# Mutating a nanobody against ribosomal protein eL8

The target is eL8, an RNA-binding protein of the large ribosomal subunit in the archaeon Methanococcus maripaludis. The binder is a nanobody, with binding loops CDR1, CDR2 and CDR3.

Target sequence: MAVYVKFEISQELEEKTAEVVANAEKIKKGANEVTKAVEKGIAKLVVIAQDVQPEEIVAHIPVICDEKGIAYSYSSTKEALGKAAGLEVPTSAIAVVAEGSADELKDLVEKLNGLKA

Starting nanobody: QVQLVETGGGLVQPGGSLRLSCTASGFTDDDYVMNWVRQAPGKGLEWLSGIPTYRGYKYYADSVKGRFTISRDNAKNTLYLQMNSLQPDDTAVYFCARGEDFGIIESMDYWGQGTQVTVSS

Modelled complex:
């Protein structure tokens, strides 16, 4: 498990994460844009691929999310995350800026917060 | 019309140094990441380093960390790679490439034609 993966995510939660990403009205993609969205406080959910190398590219993201009170989830690979976001290419991270379903996002965030110690 | 042009490749002895340059033209002021990628003979593409045009962190692949330094002159739209302590397995064609992220070769949308670096006695 990579250093920046702070908790395990079940297959069910990974699928729910992908669904929230796919239905989002507005997203930011890539570690650079995700970092900016978290720092500005406009991110409502962050999703990070678990196979990012070098890990330093995304290692700070959970830390700044915790500081800002922003929930984060994981995708098994960059390829899976890119596909969930409707991209033709892999991506290291996604930020949901505007959700498609407020209820689905709220439910996911509550479950993710339950996984943190 | 976007162009990336690499220069600075050549022949160098083991332990030597080279500095590569990549001059960008035709880019807008969009926020993006510049990357260095190499391809050794008979091998696939290997990502080496990236730096965003905004301001921010530089990143390096473990294979080059400590030996290579990426830098950028935003006023000249020029990307640099300082390569020190070169060894024969650093022999490759070196490309600069633009992408939305670090290290995601598949997402890099503009590439230079490459410059050959050969490390040999």
């Amino acid at each position: 498990m990579a250093v920046y993966v702070k908790f395990e995510i079940s297959q069910e939660l990974e699928e729910k994460t992908a669904e929230v990403v796919a239905n989002a009205e507005k997203i930011k993609k890539g570690a650079n844009e995700v970092t900016k969205a978290v720092e500005k406080g406009i991110a409502k959910l962050v999703v990070i691929a678990q196979d990012v190398q070098p890990e330093e590219i995304v290692a700070h993201i959970p830390v700044i999310c915790d500081e800002k009170g922003i929930a984060y989830s994981y995708s098994s690979t960059k390829e899976a995350l890119g596909k969930a976001a409707g991209l033709e290419v892999p991506t290291s991270a996604i930020a949901v800026v505007a959700e498609g379903s407020a209820d689905e996002l709220k439910d996911l965030v509550e479950k993710l917060n339950g996984l943190k110690a | 019309q976007v162009q990336l042009v690499e220069t600075g490749g050549g022949l160098v002895q083991p332990g030597g140094s080279l500095r590569l340059s990549c001059t960008a033209s035709g880019f807008t002021d969009d926020d993006y990441v510049m990357n260095w990628v190499r391809q050794a003979p008979g091998k696939g593409l290997e990502w080496l380093s990236g730096i965003p045009t905004y301001r921010g962190y530089k990143y390096y692949a473990d294979s080059v960390k400590g030996r290579f330094t990426i830098s950028r002159d935003n006023a000249k739209n020029t990307l640099y790679l300082q390569m020190n302590s070169l060894q024969p397995d650093d022999t490759a064609v070196y490309f600069c490439a633009r992408g939305e992220d670090f290290g995601i070769i598949e997402s890099m949308d503009y590439w230079g034609q490459g410059t050959q670096v050969t490390v040999s006695s």

The site on eL8 spans Lys29 to Lys40, a patch from Pro54 to His60, Lys78, and a stretch of mostly loop from Leu87 to Ala93. Numbering runs sequentially along each chain, without an antibody scheme. Every structure and binding outcome here comes from computational prediction rather than measurement.

## 1. Y59V+D101H

For the Y59V+D101H variant, predicted affinity falls sharply relative to the starting nanobody, our first working design. Originally, binder Tyr59 rests against target Glu56 and Ile57, while binder Asp101 hydrogen-bonds to target Ala31 and Ser92. The variant cannot be placed reliably, leaving its contacts and each mutation's role uncertain.

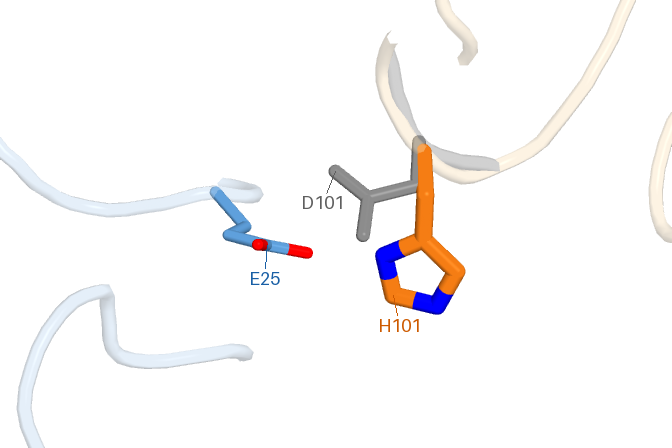
D101H near target Glu25, with the old binder overlaid on the new pose (old side chain gray, new orange, target blue). In every panel, a dashed line is a polar contact in that particular model; the discussion ignores those that don't recur across predictions.

## 2. Y59V

Bottom line on Y59V: predicted binding is essentially unaffected. Valine keeps the contacts with target Glu56 and Ile57 and adds Pro54. That points to D101H as the previous problem, probably because histidine cannot match aspartate's hydrogen bonds to the target backbone. Y59V is not kept.

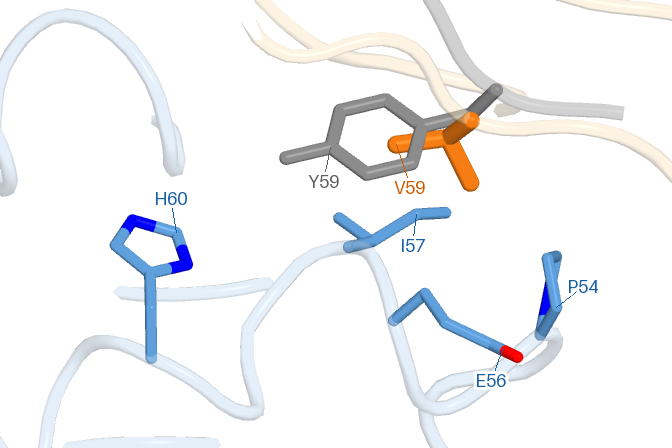
Y59V beside target Pro54, Glu56, Ile57 and His60.

## 3. E100T+I104M

The modelled interaction between eL8 and the E100T+I104M variant suffers. In the working CDR3, Glu100 forms a salt bridge with target Lys29, and Ile104 lies against target Lys78 and Pro90. No dependable pose emerges, and either mutation could be responsible.

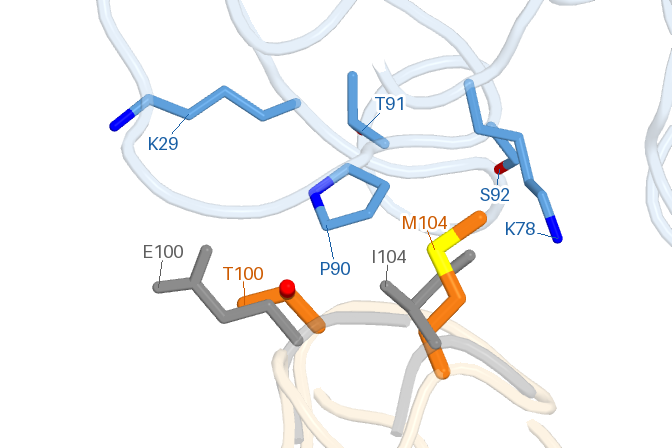
E100T+I104M with target Lys29, Lys78 and Pro90 to Ser92.

## 4. E100W+D101H

As a result of E100W+D101H, expected affinity decreases steeply. The binder gives up the carboxylates that engage target Lys29, Ala31 and Ser92, and its placement becomes uncertain. Since D101H is already suspect, this says little about tryptophan.

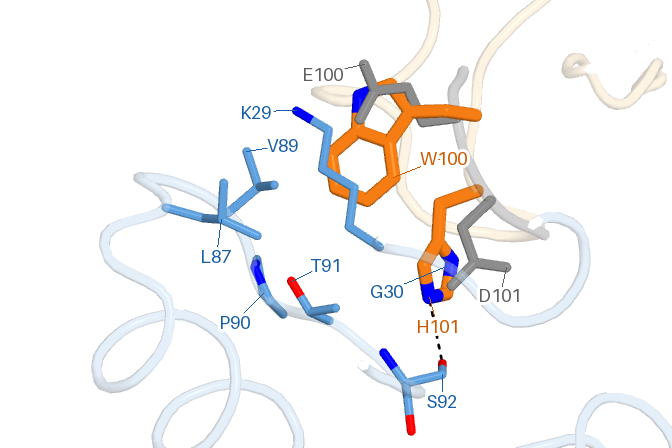
E100W+D101H with target Lys29, Gly30, Leu87 and Val89 to Ser92.

## 5. D31Q

D31Q, compared with the working design, produces looser predicted binding. Asp31 in CDR1 sits near the like-charged target Glu33 but forms a salt bridge with target Lys36. Neutral glutamine would remove both effects, so the attraction seems to matter more, though there is no reliable pose to confirm it.

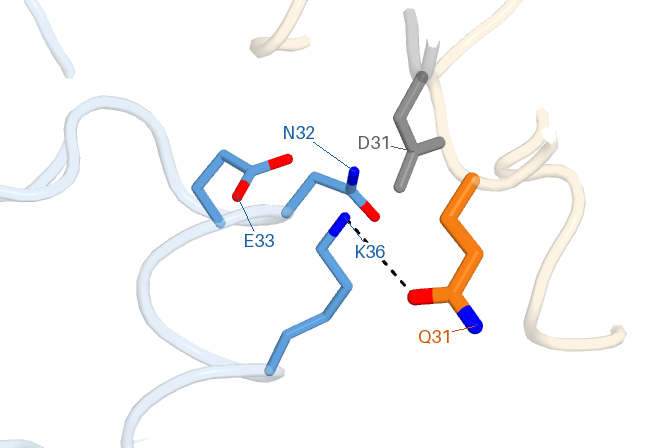
D31Q beside target Asn32, Glu33 and Lys36.

## 6. Y54W+Y59A

For the Y54W+Y59A variant, computed affinity falls. In CDR2, Tyr54 normally touches target Lys36, and Tyr59 covers target Glu56 and Ile57. Tryptophan may crowd its neighbours, or alanine may cover too little, but the model is too uncertain to tell.

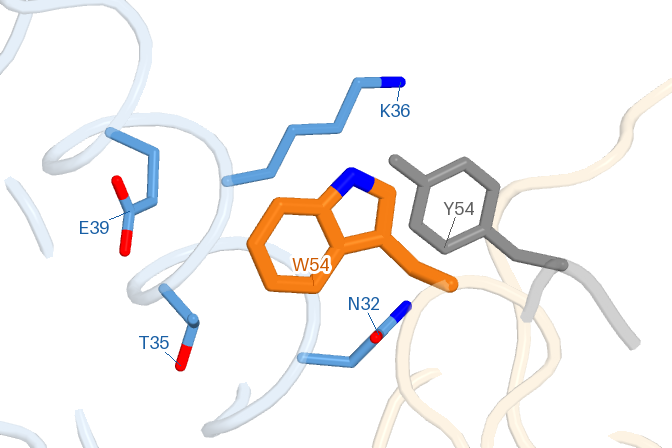
Y54W with target Asn32, Thr35, Lys36 and Glu39.

## 7. Y59I+F102M

Bottom line on Y59I+F102M: improved predicted binding. Binder Ile59 keeps target Glu56 and trades Ile57 for Pro54, while Met102 in CDR3 meets target Ile57 as phenylalanine did. Elsewhere, binder Tyr54 gains packing against target Thr35 and Glu39, and binder Asp101 a hydrogen bond to target Thr91. The benefit may come from this wider settling, and the pair enters the working design.

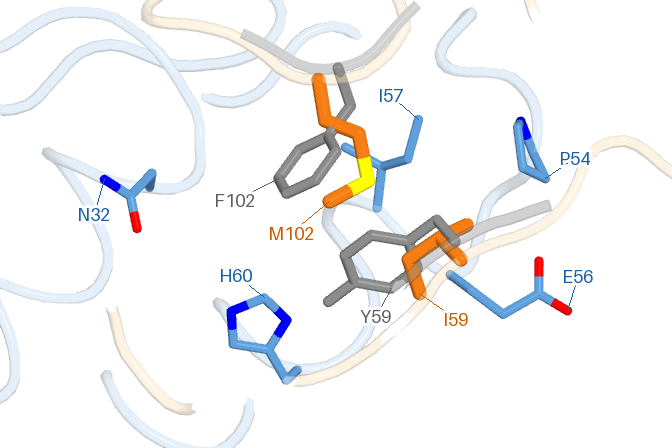
Y59I+F102M with target Asn32, Pro54, Glu56, Ile57 and His60.

## 8. R55K+M102F

The predicted interaction between eL8 and the R55K+M102F variant suffers. Lys55 in CDR2 keeps arginine's salt bridge to target Glu39 but loses its contact with Thr35, while binder Phe102 still meets target Ile57. Binder Tyr54 leaves target Thr35 and Glu39 for Asn32. Reduced packing on that part of the helix may explain the loss, though neither mutation is isolated.

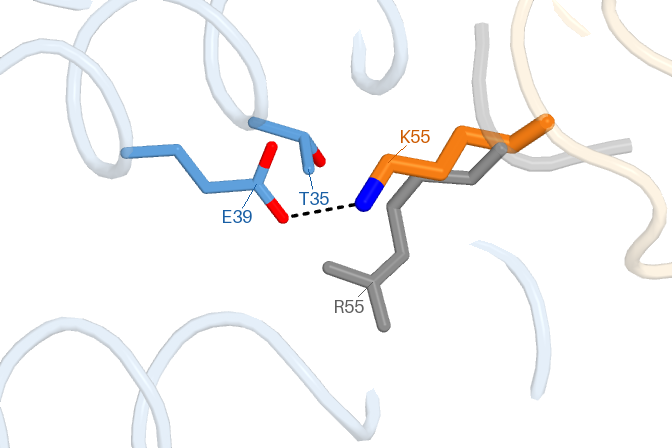
R55K beside target Thr35 and Glu39.

## 9. E100F

As a result of E100F, predicted affinity increases greatly. Binder Glu100 offers only a salt bridge to target Lys29, whereas phenylalanine nestles against Lys29, Gly30, Val89 and Thr91.

A lysine carries a long hydrocarbon stem beneath its charge. Burying a ring against such nonpolar surfaces is probably worth more here than an ion pair competing with water. E100F joins the working design.

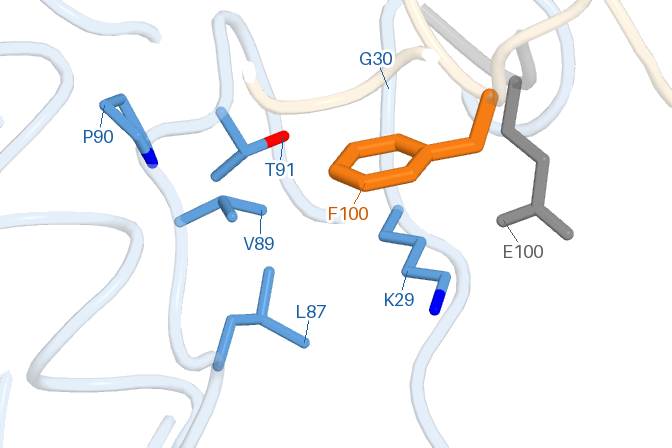
E100F among target Lys29, Gly30, Leu87 and Val89 to Thr91.

## 10. P52G

P52G, compared with the working design, produces roughly equivalent computed binding. Pro52 in CDR2 leans on target Asn32, which glycine hardly reaches. The backbone of binder Thr53 gains a hydrogen bond to that asparagine, but binder Arg55 loses its salt bridge to target Glu39. Gains and losses appear to cancel, and proline stays.

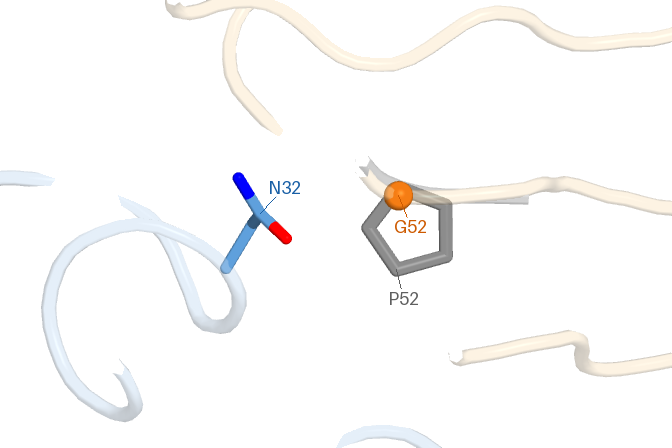
P52G beside target Asn32.

## 11. R55K+I59Y

For the R55K+I59Y variant, predicted affinity rises. Before and after, binder position 55 pairs with target Glu39, and position 59 contacts target Glu56 and Ile57, so the contacts do not explain the gain. Both mutations are carried forward. R55K also appears in the weaker variant 8, suggesting that the accompanying residues matter.

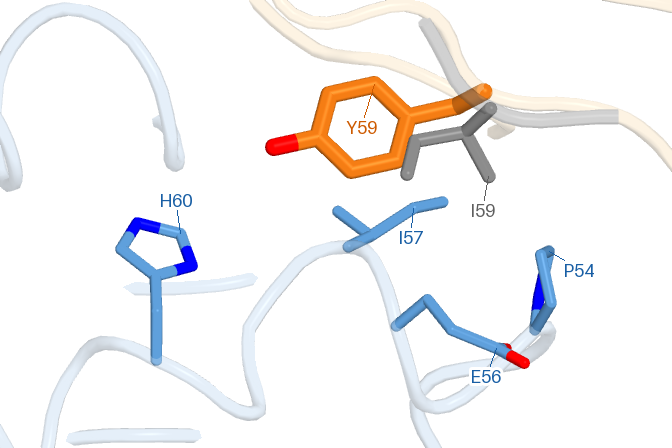
I59Y beside target Pro54, Glu56, Ile57 and His60.

## 12. F100S+D101A

Bottom line on F100S+D101A: much poorer predicted binding. Serine lacks the ring that spans target Lys29, Gly30, Val89 and Thr91, and alanine's side chain cannot hydrogen-bond to target Ala31 or Ser92. No trustworthy pose remains, consistent with CDR3 losing its anchor.

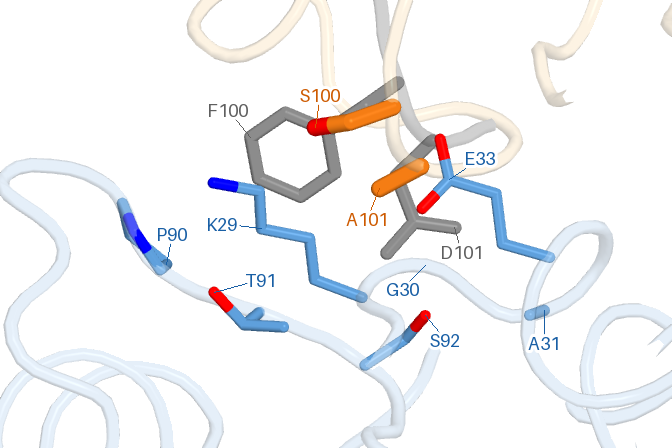
F100S+D101A with target Lys29 to Ala31, Glu33 and Pro90 to Ser92.

## 13. P52S

The computed interaction between eL8 and the P52S variant weakens. Serine touches target Asn32 just as proline does. Farther away, binder Phe100 loses target Gly30, and binder Asp31 sits close to the negative target Glu33. These indirect changes may be the cost, since the local contact offers no explanation.

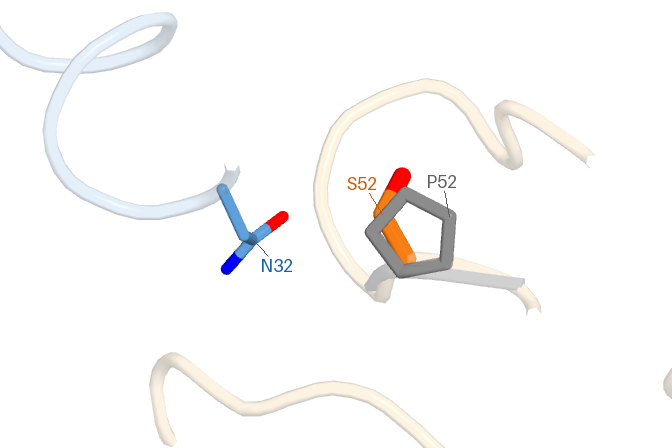
P52S beside target Asn32.

## 14. K55G+G56D

As a result of K55G+G56D, expected affinity decreases sharply. The salt bridge from binder Lys55 to target Glu39 disappears, and position 56 makes no stable contact before or after. The nanobody shifts, separating its framework Trp47 from target Pro54 and its Pro52 and Thr53 from target Asn32. Lost charge pairing and an altered loop shape could both contribute.

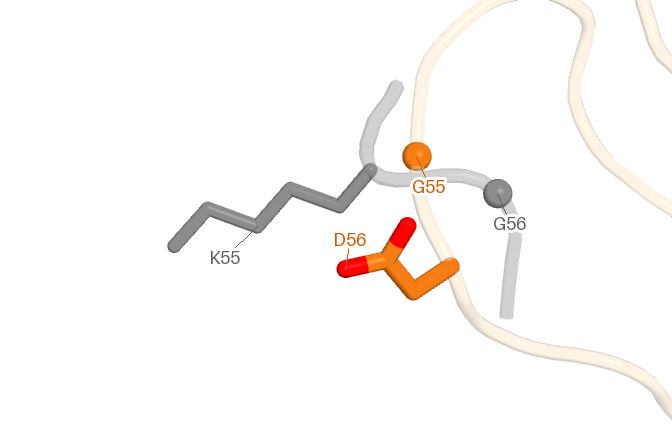
K55G+G56D with the old binder overlaid on the new pose and no target residue near enough to draw.

## 15. P52G+M102F

P52G+M102F, compared with the working design, produces slightly tighter predicted binding. Binder Gly52 gives up most of proline's contact with target Asn32, but binder Phe102 reaches target Ala31 and Asn32 as well as methionine's partner, Ile57. Target Asn32 also gains packing from binder Val33 and a hydrogen bond from the backbone of binder Thr53.

Removing proline may let these groups close around the asparagine, although P52G alone was neutral earlier. Both mutations enter the working design.

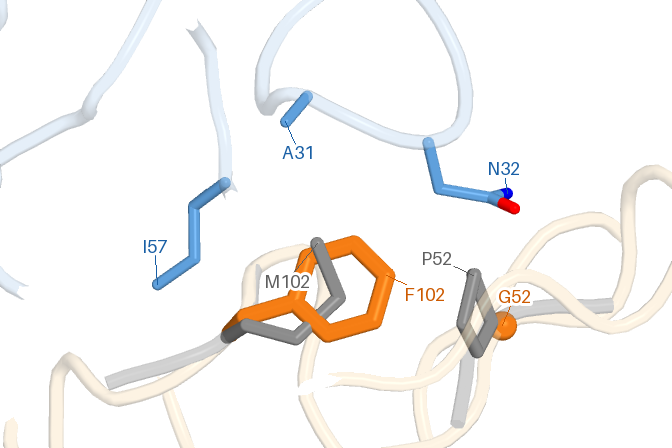
P52G+M102F with target Ala31, Asn32 and Ile57.

## 16. Y32L+Y59H

For the Y32L+Y59H variant, predicted affinity stays about level. Binder position 32 only grazes target Asn32 with either side chain. Binder His59 keeps target Ile57 but loses Glu56, which instead hydrogen-bonds to the backbone of binder Tyr60, perhaps compensating. Neither mutation is kept.

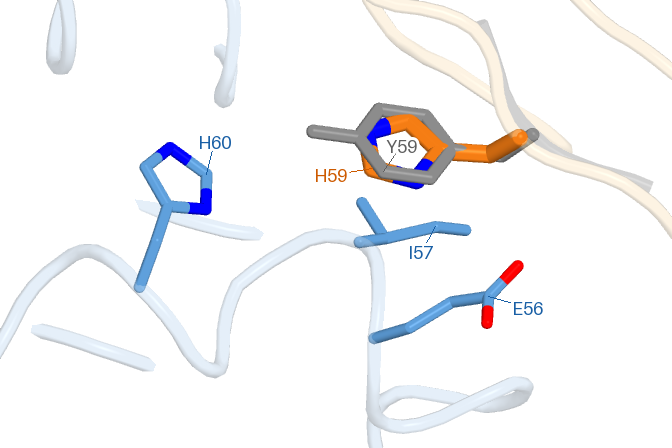
Y59H beside target Glu56, Ile57 and His60.

## 17. Y32L+K55H

Bottom line on Y32L+K55H: poorer modelled binding. Binder Leu32 remains peripheral, while His55 replaces the salt bridge to target Glu39 with a hydrogen bond and packing. Binder Thr53 and Tyr54 also lose hydrogen bonds to target Asn32. Since the previous variant tolerates Y32L, the mostly uncharged histidine is the likelier cause.

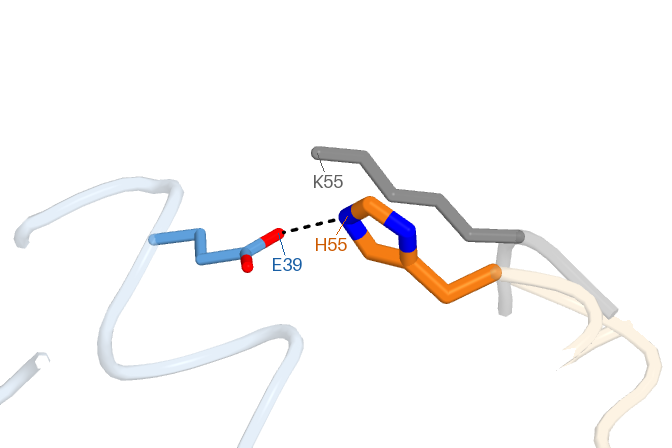
K55H beside target Glu39.

## What eL8 wants from a binder

The best design overall is variant 15, predicted to bind far better than the start and modelled with a confident interface. Its net mutations are P52G+R55K+E100F, since positions 59 and 102 return to their original residues.

Final nanobody: QVQLVETGGGLVQPGGSLRLSCTASGFTDDDYVMNWVRQAPGKGLEWLSGIGTYKGYKYYADSVKGRFTISRDNAKNTLYLQMNSLQPDDTAVYFCARGFDFGIIESMDYWGQGTQVTVSS

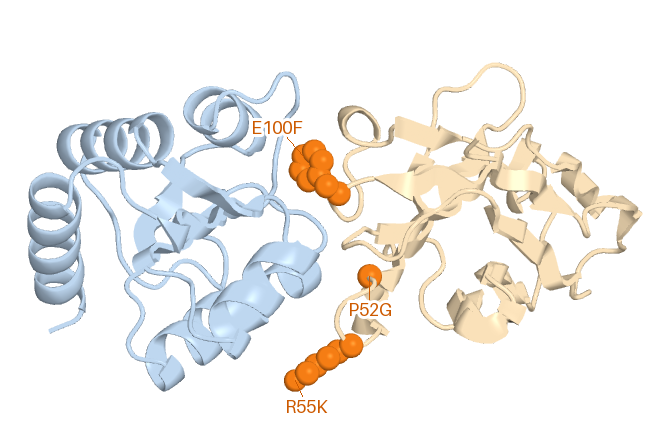
The final complex, with eL8 pale blue, the nanobody pale orange and side chains that differ from the start as orange spheres.

In CDR3, the predictions favor a hydrophobic ring beside a small hydrogen-bond acceptor. Phe100, the clearest single gain, covers target Lys29, Gly30, Val89 and Thr91, while Asp101 engages the target backbone at Ala31 and Ser92. Phenylalanine or methionine at binder position 102 covers target Ile57.

Along the target helix, they favor complementary charges: binder Asp31 opposite target Lys36, and lysine or arginine at binder position 55 opposite target Glu39. Binder Thr53 and Tyr54 hydrogen-bond to target Asn32, with glycine or proline acceptable at binder position 52. Binder position 59 is more forgiving, accommodating tyrosine, valine, isoleucine or histidine in the backgrounds tried.

The predictions disfavor glutamine at binder position 31, serine at 52, and the variants that remove the positive charge at 55. Above all, they argue against replacing Asp101: although it is only ever mutated alongside another residue, every variant without it fares far worse.